# Mutating an antibody Fv against translation initiation factor IF-1

Target, translation initiation factor IF-1: MAKEELLEFPGTVSELLPNATFRVKLENDHEIIAHTAGKMRKNRIRVLAGDKVLVEMTPYDLTKGRITYRFK

Starting Fv, with VH and VL each numbered sequentially: VH: QVQLVQSGAEVKKPGSSVKVSCKASGYTFSNYPISWVRQAPGQGLEYLGYIGPILDITNYNEKFKGRVTITADKSTSTAYMELSSLRSEDTAVYYCARFPSSYRNAGQEVVWGQGTMVTVSS VL: DVVMTQSPLSLPVTLGQPASISCRSSQSLQLYDGENVLNWFQQRPGQSPRRLIYKGSNRASGVPDRFSGSGSGTDFTLKISRVEAEDVGVYYCMQNLYEPYTFGQGTKLEIK

Computed backbone of the complex, before any changes:
Amino acid sequence: MAKEELLEFPGTVSELLPNATFRVKLENDHEIIAHTAGKMRKNRIRVLAGDKVLVEMTPYDLTKGRITYRFK
Amino acid sequence: QVQLVQSGAEVKKPGSSVKVSCKASGYTFSNYPISWVRQAPGQGLEYLGYIGPILDITNYNEKFKGRVTITADKSTSTAYMELSSLRSEDTAVYYCARFPSSYRNAGQEVVWGQGTMVTVSS
Amino acid sequence: DVVMTQSPLSLPVTLGQPASISCRSSQSLQLYDGENVLNWFQQRPGQSPRRLIYKGSNRASGVPDRFSGSGSGTDFTLKISRVEAEDVGVYYCMQNLYEPYTFGQGTKLEIK
Repeated sequence: MAKEELLEFPGTVSELLPNATFRVKLENDHEIIAHTAGKMRKNRIRVLAGDKVLVEMTPYDLTKGRITYRFK
Repeated sequence: QVQLVQSGAEVKKPGSSVKVSCKASGYTFSNYPISWVRQAPGQGLEYLGYIGPILDITNYNEKFKGRVTITADKSTSTAYMELSSLRSEDTAVYYCARFPSSYRNAGQEVVWGQGTMVTVSS
Repeated sequence: DVVMTQSPLSLPVTLGQPASISCRSSQSLQLYDGENVLNWFQQRPGQSPRRLIYKGSNRASGVPDRFSGSGSGTDFTLKISRVEAEDVGVYYCMQNLYEPYTFGQGTKLEIK
């Protein structure tokens, strides 16, 4: 039982939300609420509306995710 | 063991469509993306697109936009790639492949189908 | 699109000698944790491709240790320490960070 079940999806930040969270729109118009990963905060990577991002999710909650990369 | 088995070779006329199937076994089908890659005779590998895990989110290489459709049937563990408006330059071997579900799981096995030859000729 | 450029495109090698293949990307493939989203594939004549290397330097399961990958960012190298007859085929680098995912042109390895 050691395997981490992680899914990845590209998305676009549609809105900045309170408490350092972000609304991210995936393909097929599926939306999630995400926060940035610790490595992004450590590297002071800022996320703005319209940014293309990579989102990490679990199969157990498809409404929430973690932003792990900002595409250039 | 993980296995991807593709449908058989096809000979098509220009202007028609082809739909290639990719039947998966040996794993939980919906948890992994299925990618499609083609290779024209004597040429390199060219990525067509994928269908993502669970949510069935698709992504297509813009070169093929409007002509390629990737779908999946979870009840039969089968992915499909349909290419329309065929041209002679679409003659190629078409592969399906199971890629890792995420970057952090990049060590997951990559498994390829055996390939499906599609020949487009008058 | 991210362009992946391989060098050389044709690589004749004497059996038992080392081989080296270069791959350059038009965009950095490095993530914030320092890992690179770069793969190497081998395609033997008449076969489907097989992954050799992921994350720039990690060998896939079942791949002999004579294969190694190195590099970071935009420049990557695949090395075979001692070429064997079974290594004949075409080698591709591939990035799967930026959509659409792209392959290099391929490097054909031959025994001379």

Every structure and outcome here is a computational prediction, with no experimental confirmation.

## VH I54F and VL L97I

VH I54 lies against target L7 and P59, and VL L97 against target Y69 and F71. Combining I54F with L97I is predicted to be strongly unfavorable for binding. The variant cannot be placed reliably on the target, so either the larger ring or the shifted branch could be responsible. The starting design remains the incumbent.

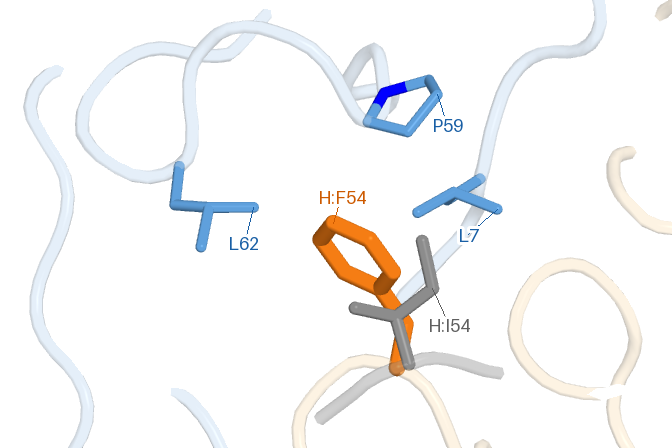
VH I54F beside target L7, P59 and L62, with the old side chain gray, the new one orange and target residues blue. Here and below, any dashes link polar atoms that lie close in one sampled model; the text goes by what most predictions agree on, which may be fewer bonds.

## VH S101D and VL L31I

VH S101 hydrogen-bonds to the target backbone at L6 and E8, while VL L31 touches target Y69. With S101D and L31I, predicted binding worsens, and both are dropped. The resulting geometry is uncertain, though an aspartate might be unwelcome so near the target's acidic E8.

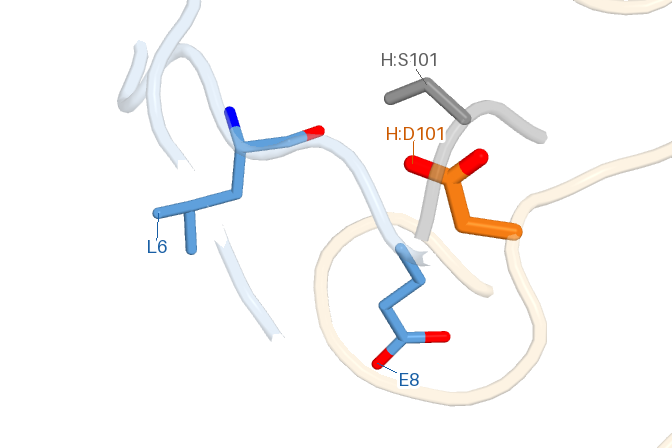
VH S101D, overlaid on the incumbent's pose, with target L6 and E8.

## VH S101Y and VH Y103H

VH S101 holds the target backbone at L6 and E8, and VH Y103 bonds to E8 through its own backbone. If S101Y and Y103H are made, the Fv is expected to bind better, and this variant becomes the incumbent.

VH Y101 now lies across target L7, E8 and F9, keeping a hydrogen bond to the E8 backbone. VH H103 retains the backbone bond to E8 and adds one from its side chain. Broader packing and the extra polar contact could each contribute.

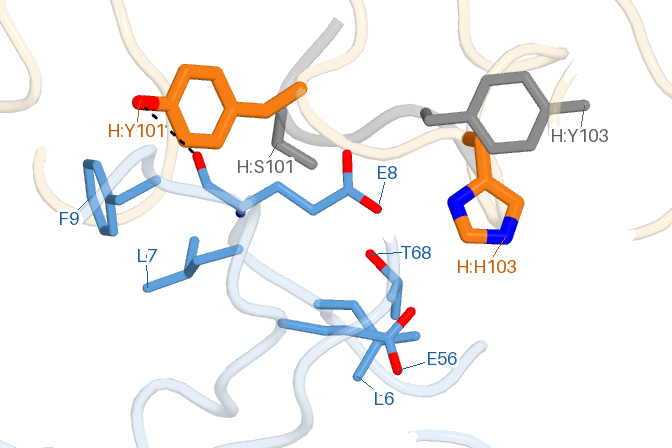
VH S101Y and Y103H with target L6, L7, E8 and F9.

## VH N31M and VL L31W

VH N31 hydrogen-bonds to target E5 and touches P59; VL L31 rests on target Y69. N31M with L31W is computed to be very unfavorable, and the pair is discarded. No dependable complex emerges. Methionine would presumably forfeit the hydrogen bond, and tryptophan may be too bulky.

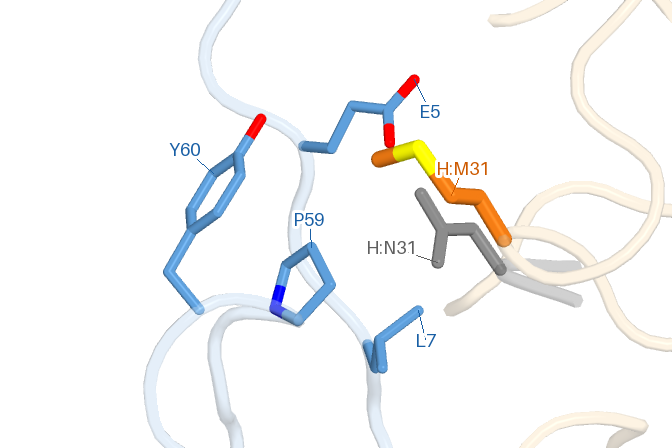
VH N31M, overlaid on the incumbent's pose, with target E5, L7, P59 and Y60.

## VH Y32F and VH L55F

VH Y32 has no consistent target contact, whereas VH L55 meets target H30 and L62 and bonds to N28 through its backbone. When both become phenylalanine, modelled binding worsens sharply and the incumbent stands. The binding mode is unresolved. A ring may not fit the leucine's space, but losing the tyrosine hydroxyl could also matter indirectly.

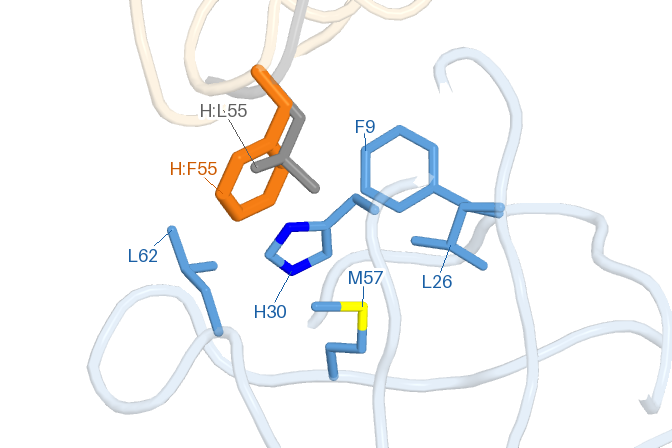
VH L55F, overlaid on the incumbent's pose, near target F9, H30 and L62.

## VH N31Y and VL Y32G

VH N31 contacts target E5 and P59. VL Y32 nestles among target M40, I45 and Y69 and hydrogen-bonds to the R70 backbone. If N31Y and Y32G are made, the Fv is predicted to bind far worse, so neither is kept. There is no trustworthy structure to inspect, but stripping out such a well-connected ring is a plausible cause.

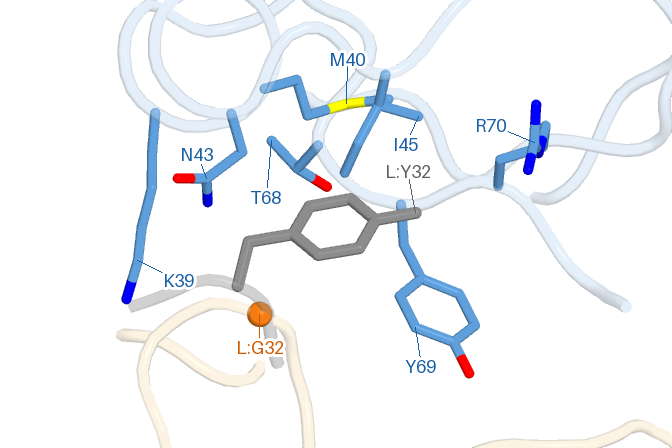
VL Y32G with target M40, I45, Y69 and R70.

## VH Y101N and VL L97I

VH Y101 covers target L7, E8 and F9, and VL L97 touches target Y69. Y101N with L97I is unfavorable for predicted binding, leaving the incumbent in place.

VH N101 touches target L6 and bonds to the L6 and E8 backbone, much as serine did. VL I97 reaches target F71 as well as Y69, and VH I57 picks up target N28. These gains apparently do not repay the lost packing against L7 and F9, although the VL mutation may carry its own cost.

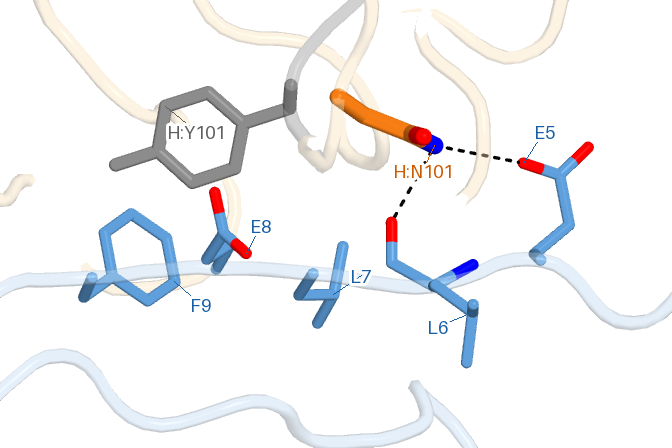
VH Y101N along target residues E5 to F9.

## VH Y101F and VH S102T

VH Y101 spans target L7 to F9 and bonds to the E8 backbone, while VH S102 touches target L6 and E8. For Y101F with S102T, computed binding falls steeply, and the variant is set aside. Its placement is uncertain. Both changes look conservative, but the missing hydroxyl or the added methyl may upset a close fit.

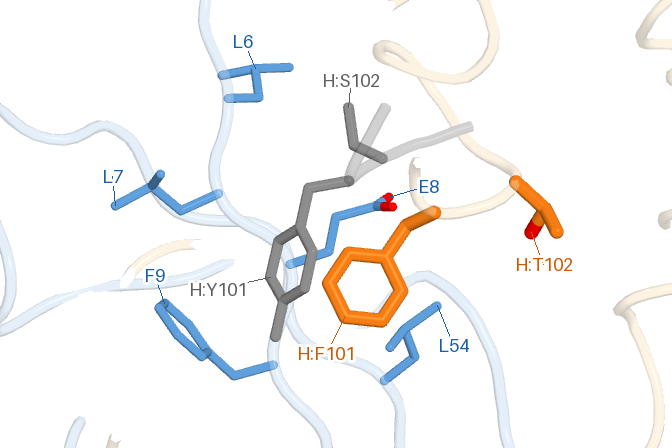
VH Y101F and S102T with target L6 to F9 and L54.

## VH I57R and VL S28I

VH I57 sits against target F9, L26 and E27; VL S28 makes no lasting contact. With I57R and S28I, the Fv is expected to bind much more weakly, and neither is retained. The prediction settles on no clear arrangement. Arginine might seem a partner for E27, but its charge probably suits F9 and L26 poorly.

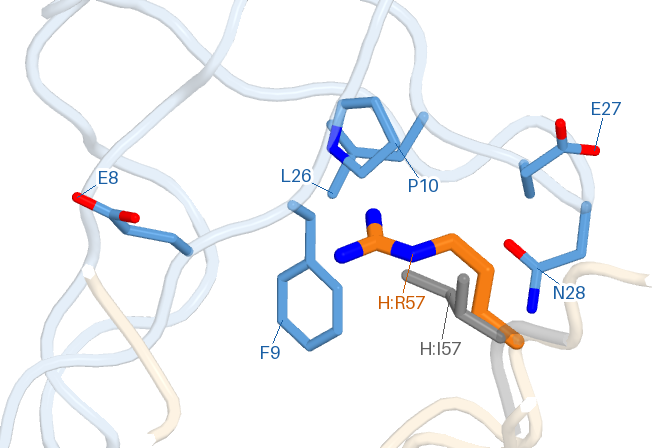
VH I57R, overlaid on the incumbent's pose, near target F9, L26, E27 and N28.

## VH Y101L and VL Y32N

VH Y101 lies over target L7 to F9, and VL Y32 engages target M40, I45, Y69 and R70. Y101L with Y32N is modelled as highly unfavorable and is not carried forward. The new contacts cannot be read reliably, but removing a ring from each patch likely sacrifices packing.

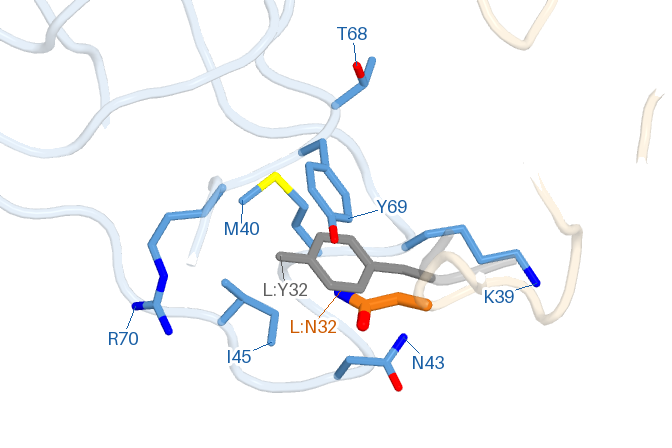
VL Y32N, overlaid on the incumbent's pose, with target M40, I45, Y69 and R70.

## VL Y32H and VL Y98M

VL Y32 touches target M40, I45 and Y69 and bonds to the R70 backbone. VL Y98 contacts target Y69 and F71, hydrogen-bonding to the former. With Y32H and Y98M, predicted binding roughly holds, and the incumbent stays.

VL H32 preserves the tyrosine's contacts and adds a bond from its backbone to target N43. VL M98 keeps only F71, while VH I57 gains contact with target N28, and VH N105 with target E4 and L6. Another polar ring seems able to serve at VL 32, though gains and losses may be cancelling.

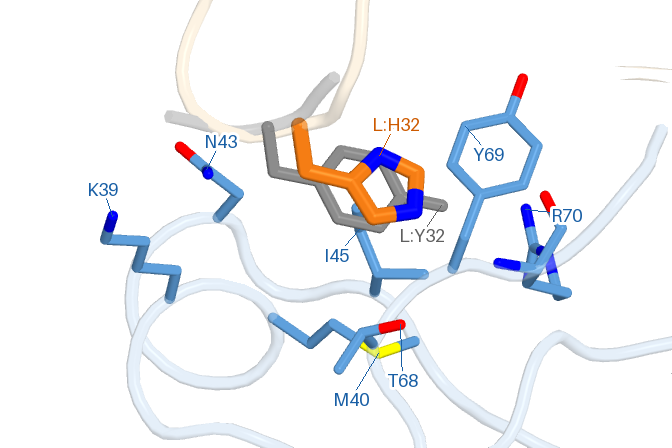
VL Y32H with target M40, N43, I45, Y69 and R70.

## VH G52A and VH S102A

VH G52 has no persistent target contact, and VH S102 lies against target L6 and E8. If both become alanine, the Fv is predicted to bind far better. This variant is the new incumbent.

VH A52 reaches target F9, and VH A102 keeps the serine's contacts. Elsewhere, VH I57 gains target N28, VL Y32 gains target T68, and VL L97 gains target F71. The new methyl may fill a gap or steady its loop, and the serine hydroxyl appears dispensable. The whole Fv may seat more snugly, but the credit cannot be divided between the mutations.

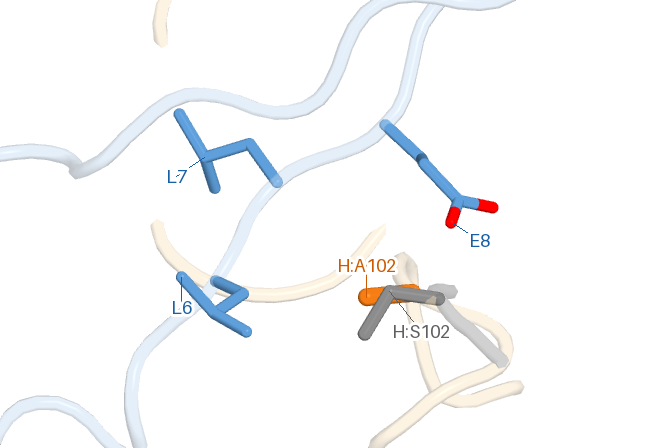
VH S102A with target L6, L7 and E8.

## VH A52D and VH N105S

VH A52 touches target F9, and VH N105 hydrogen-bonds to the target backbone at E4. A52D with N105S is strongly unfavorable for computed binding, so the incumbent is unchanged. No convincing complex results. Aspartate would probably bury a charge against F9, and serine may be too short to reach E4.

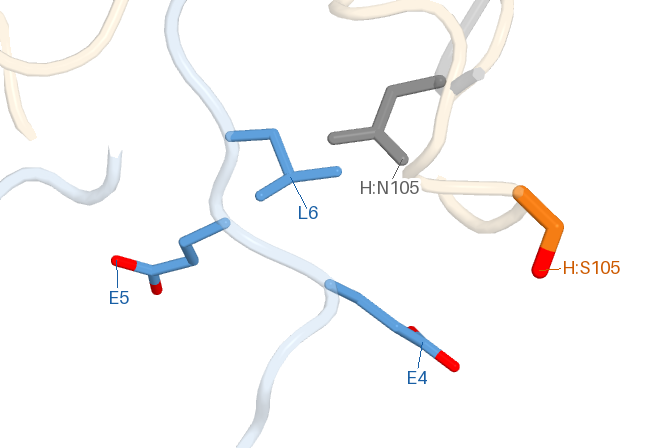
VH N105S, overlaid on the incumbent's pose, with target E4, E5 and L6.

## VH I54L and VH L55S

VH I54 contacts target L7, P59 and L62, and the VH L55 side chain meets target F9, H30 and L62. Under I54L and L55S, predicted binding deteriorates badly, and both are dropped. The Fv's position is in doubt. Serine would likely leave hydrophobic surface uncovered, and leucine's different branching may add to the cost.

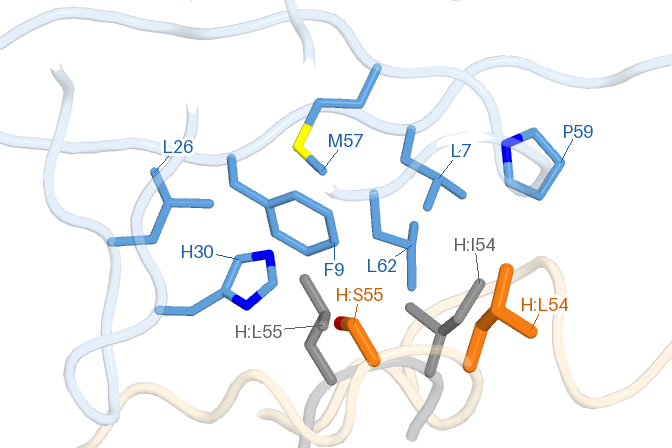
VH I54L and L55S with target L7, F9, H30, P59 and L62.

## VH Y101I and VH H103Y

In the incumbent, VH Y101 rests on target L7 and F9, and VH H103 holds target E8 through packing and hydrogen bonds. If Y101I and H103Y are made, the Fv is expected to bind worse, so neither is adopted.

VH I101 only grazes E8 and F9, and VH Y103 keeps just the backbone bond to E8. VH L55 loses target F9 and VL Y32 loses target T68, although VH N31 gains target P59 and VH A102 gains target L7. A looser grip on this target strand is the likely explanation.

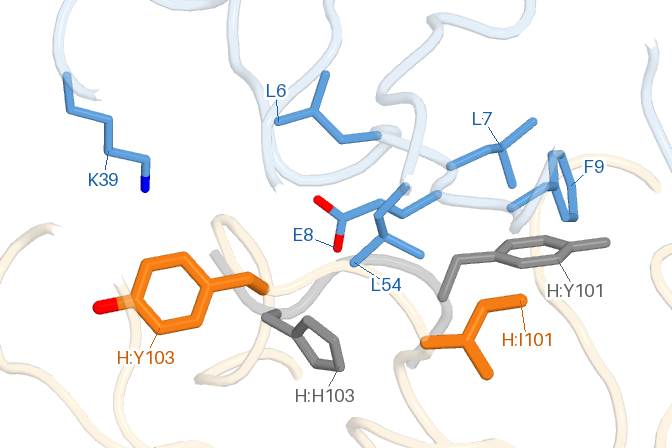
VH Y101I and H103Y with target L6, L7, E8 and F9.

## VH A52G and VH Y101F

VH A52 and Y101 both touch target F9, and the tyrosine also meets target L7. A52G with Y101F is predicted to be very unfavorable, and the incumbent remains.

VH G52 scarcely reaches F9, and VH F101 lies against target E8 instead. Again VH L55 loses target F9 and VL Y32 loses target T68, while VH N31 gains target P59. The packing around F9 seems to unravel, and either mutation could be the cause.

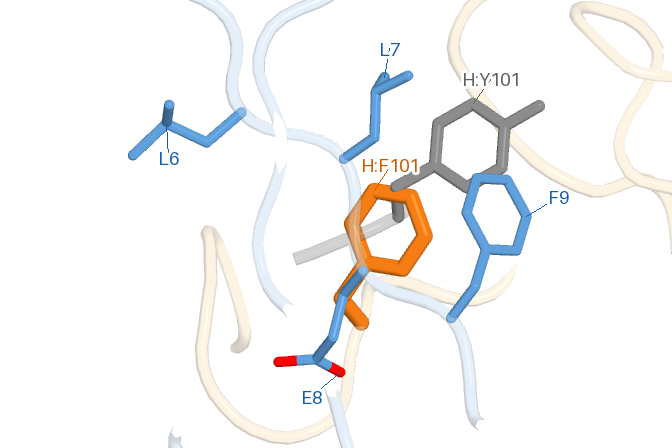
VH Y101F with target L6, L7, E8 and F9.

## The final design and what IF-1 wants

The best design carries VH G52A, S101Y, S102A and Y103H, with VL unchanged. It is predicted to bind far better than the start, and its interface is modelled with confidence.

Final Fv: VH: QVQLVQSGAEVKKPGSSVKVSCKASGYTFSNYPISWVRQAPGQGLEYLGYIAPILDITNYNEKFKGRVTITADKSTSTAYMELSSLRSEDTAVYYCARFPYAHRNAGQEVVWGQGTMVTVSS VL: DVVMTQSPLSLPVTLGQPASISCRSSQSLQLYDGENVLNWFQQRPGQSPRRLIYKGSNRASGVPDRFSGSGSGTDFTLKISRVEAEDVGVYYCMQNLYEPYTFGQGTKLEIK

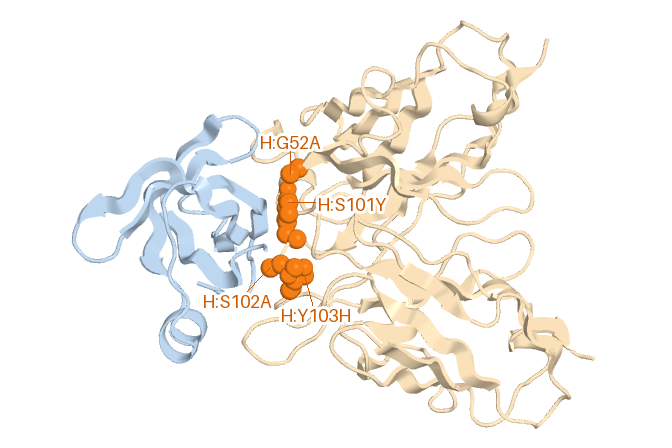
The final complex, with the target pale blue, the Fv pale orange and the side chains that differ from the start as orange spheres.

The predictions favor a close fit along target L6 to F9, although mutations always came in pairs, so individual preferences are inferred. Around F9 they favor alanine at VH 52, tyrosine at VH 101 and the aliphatic VH L55 and I57, with VH I54 covering neighboring target L7. Alanine at VH 102 and a hydrogen-bonding histidine at VH 103 suit target E8. VH N105 holds the target's E4 backbone, and VH R104, never varied, forms a salt bridge with target E56.

On the VL side, they favor a hydrogen-bonding ring at position 32, tyrosine or possibly histidine, against target M40, I45, Y69 and the R70 backbone. VL L31, L97 and Y98 complete the cover over target Y69 and F71.

The predictions argue against charges at VH 52, 57 or 101, against reshaping VH I54 and L55, and against removing the ring from VL 32. Even conservative swaps deserve caution: every variant that replaces VH Y101, including those with phenylalanine, is predicted to bind worse.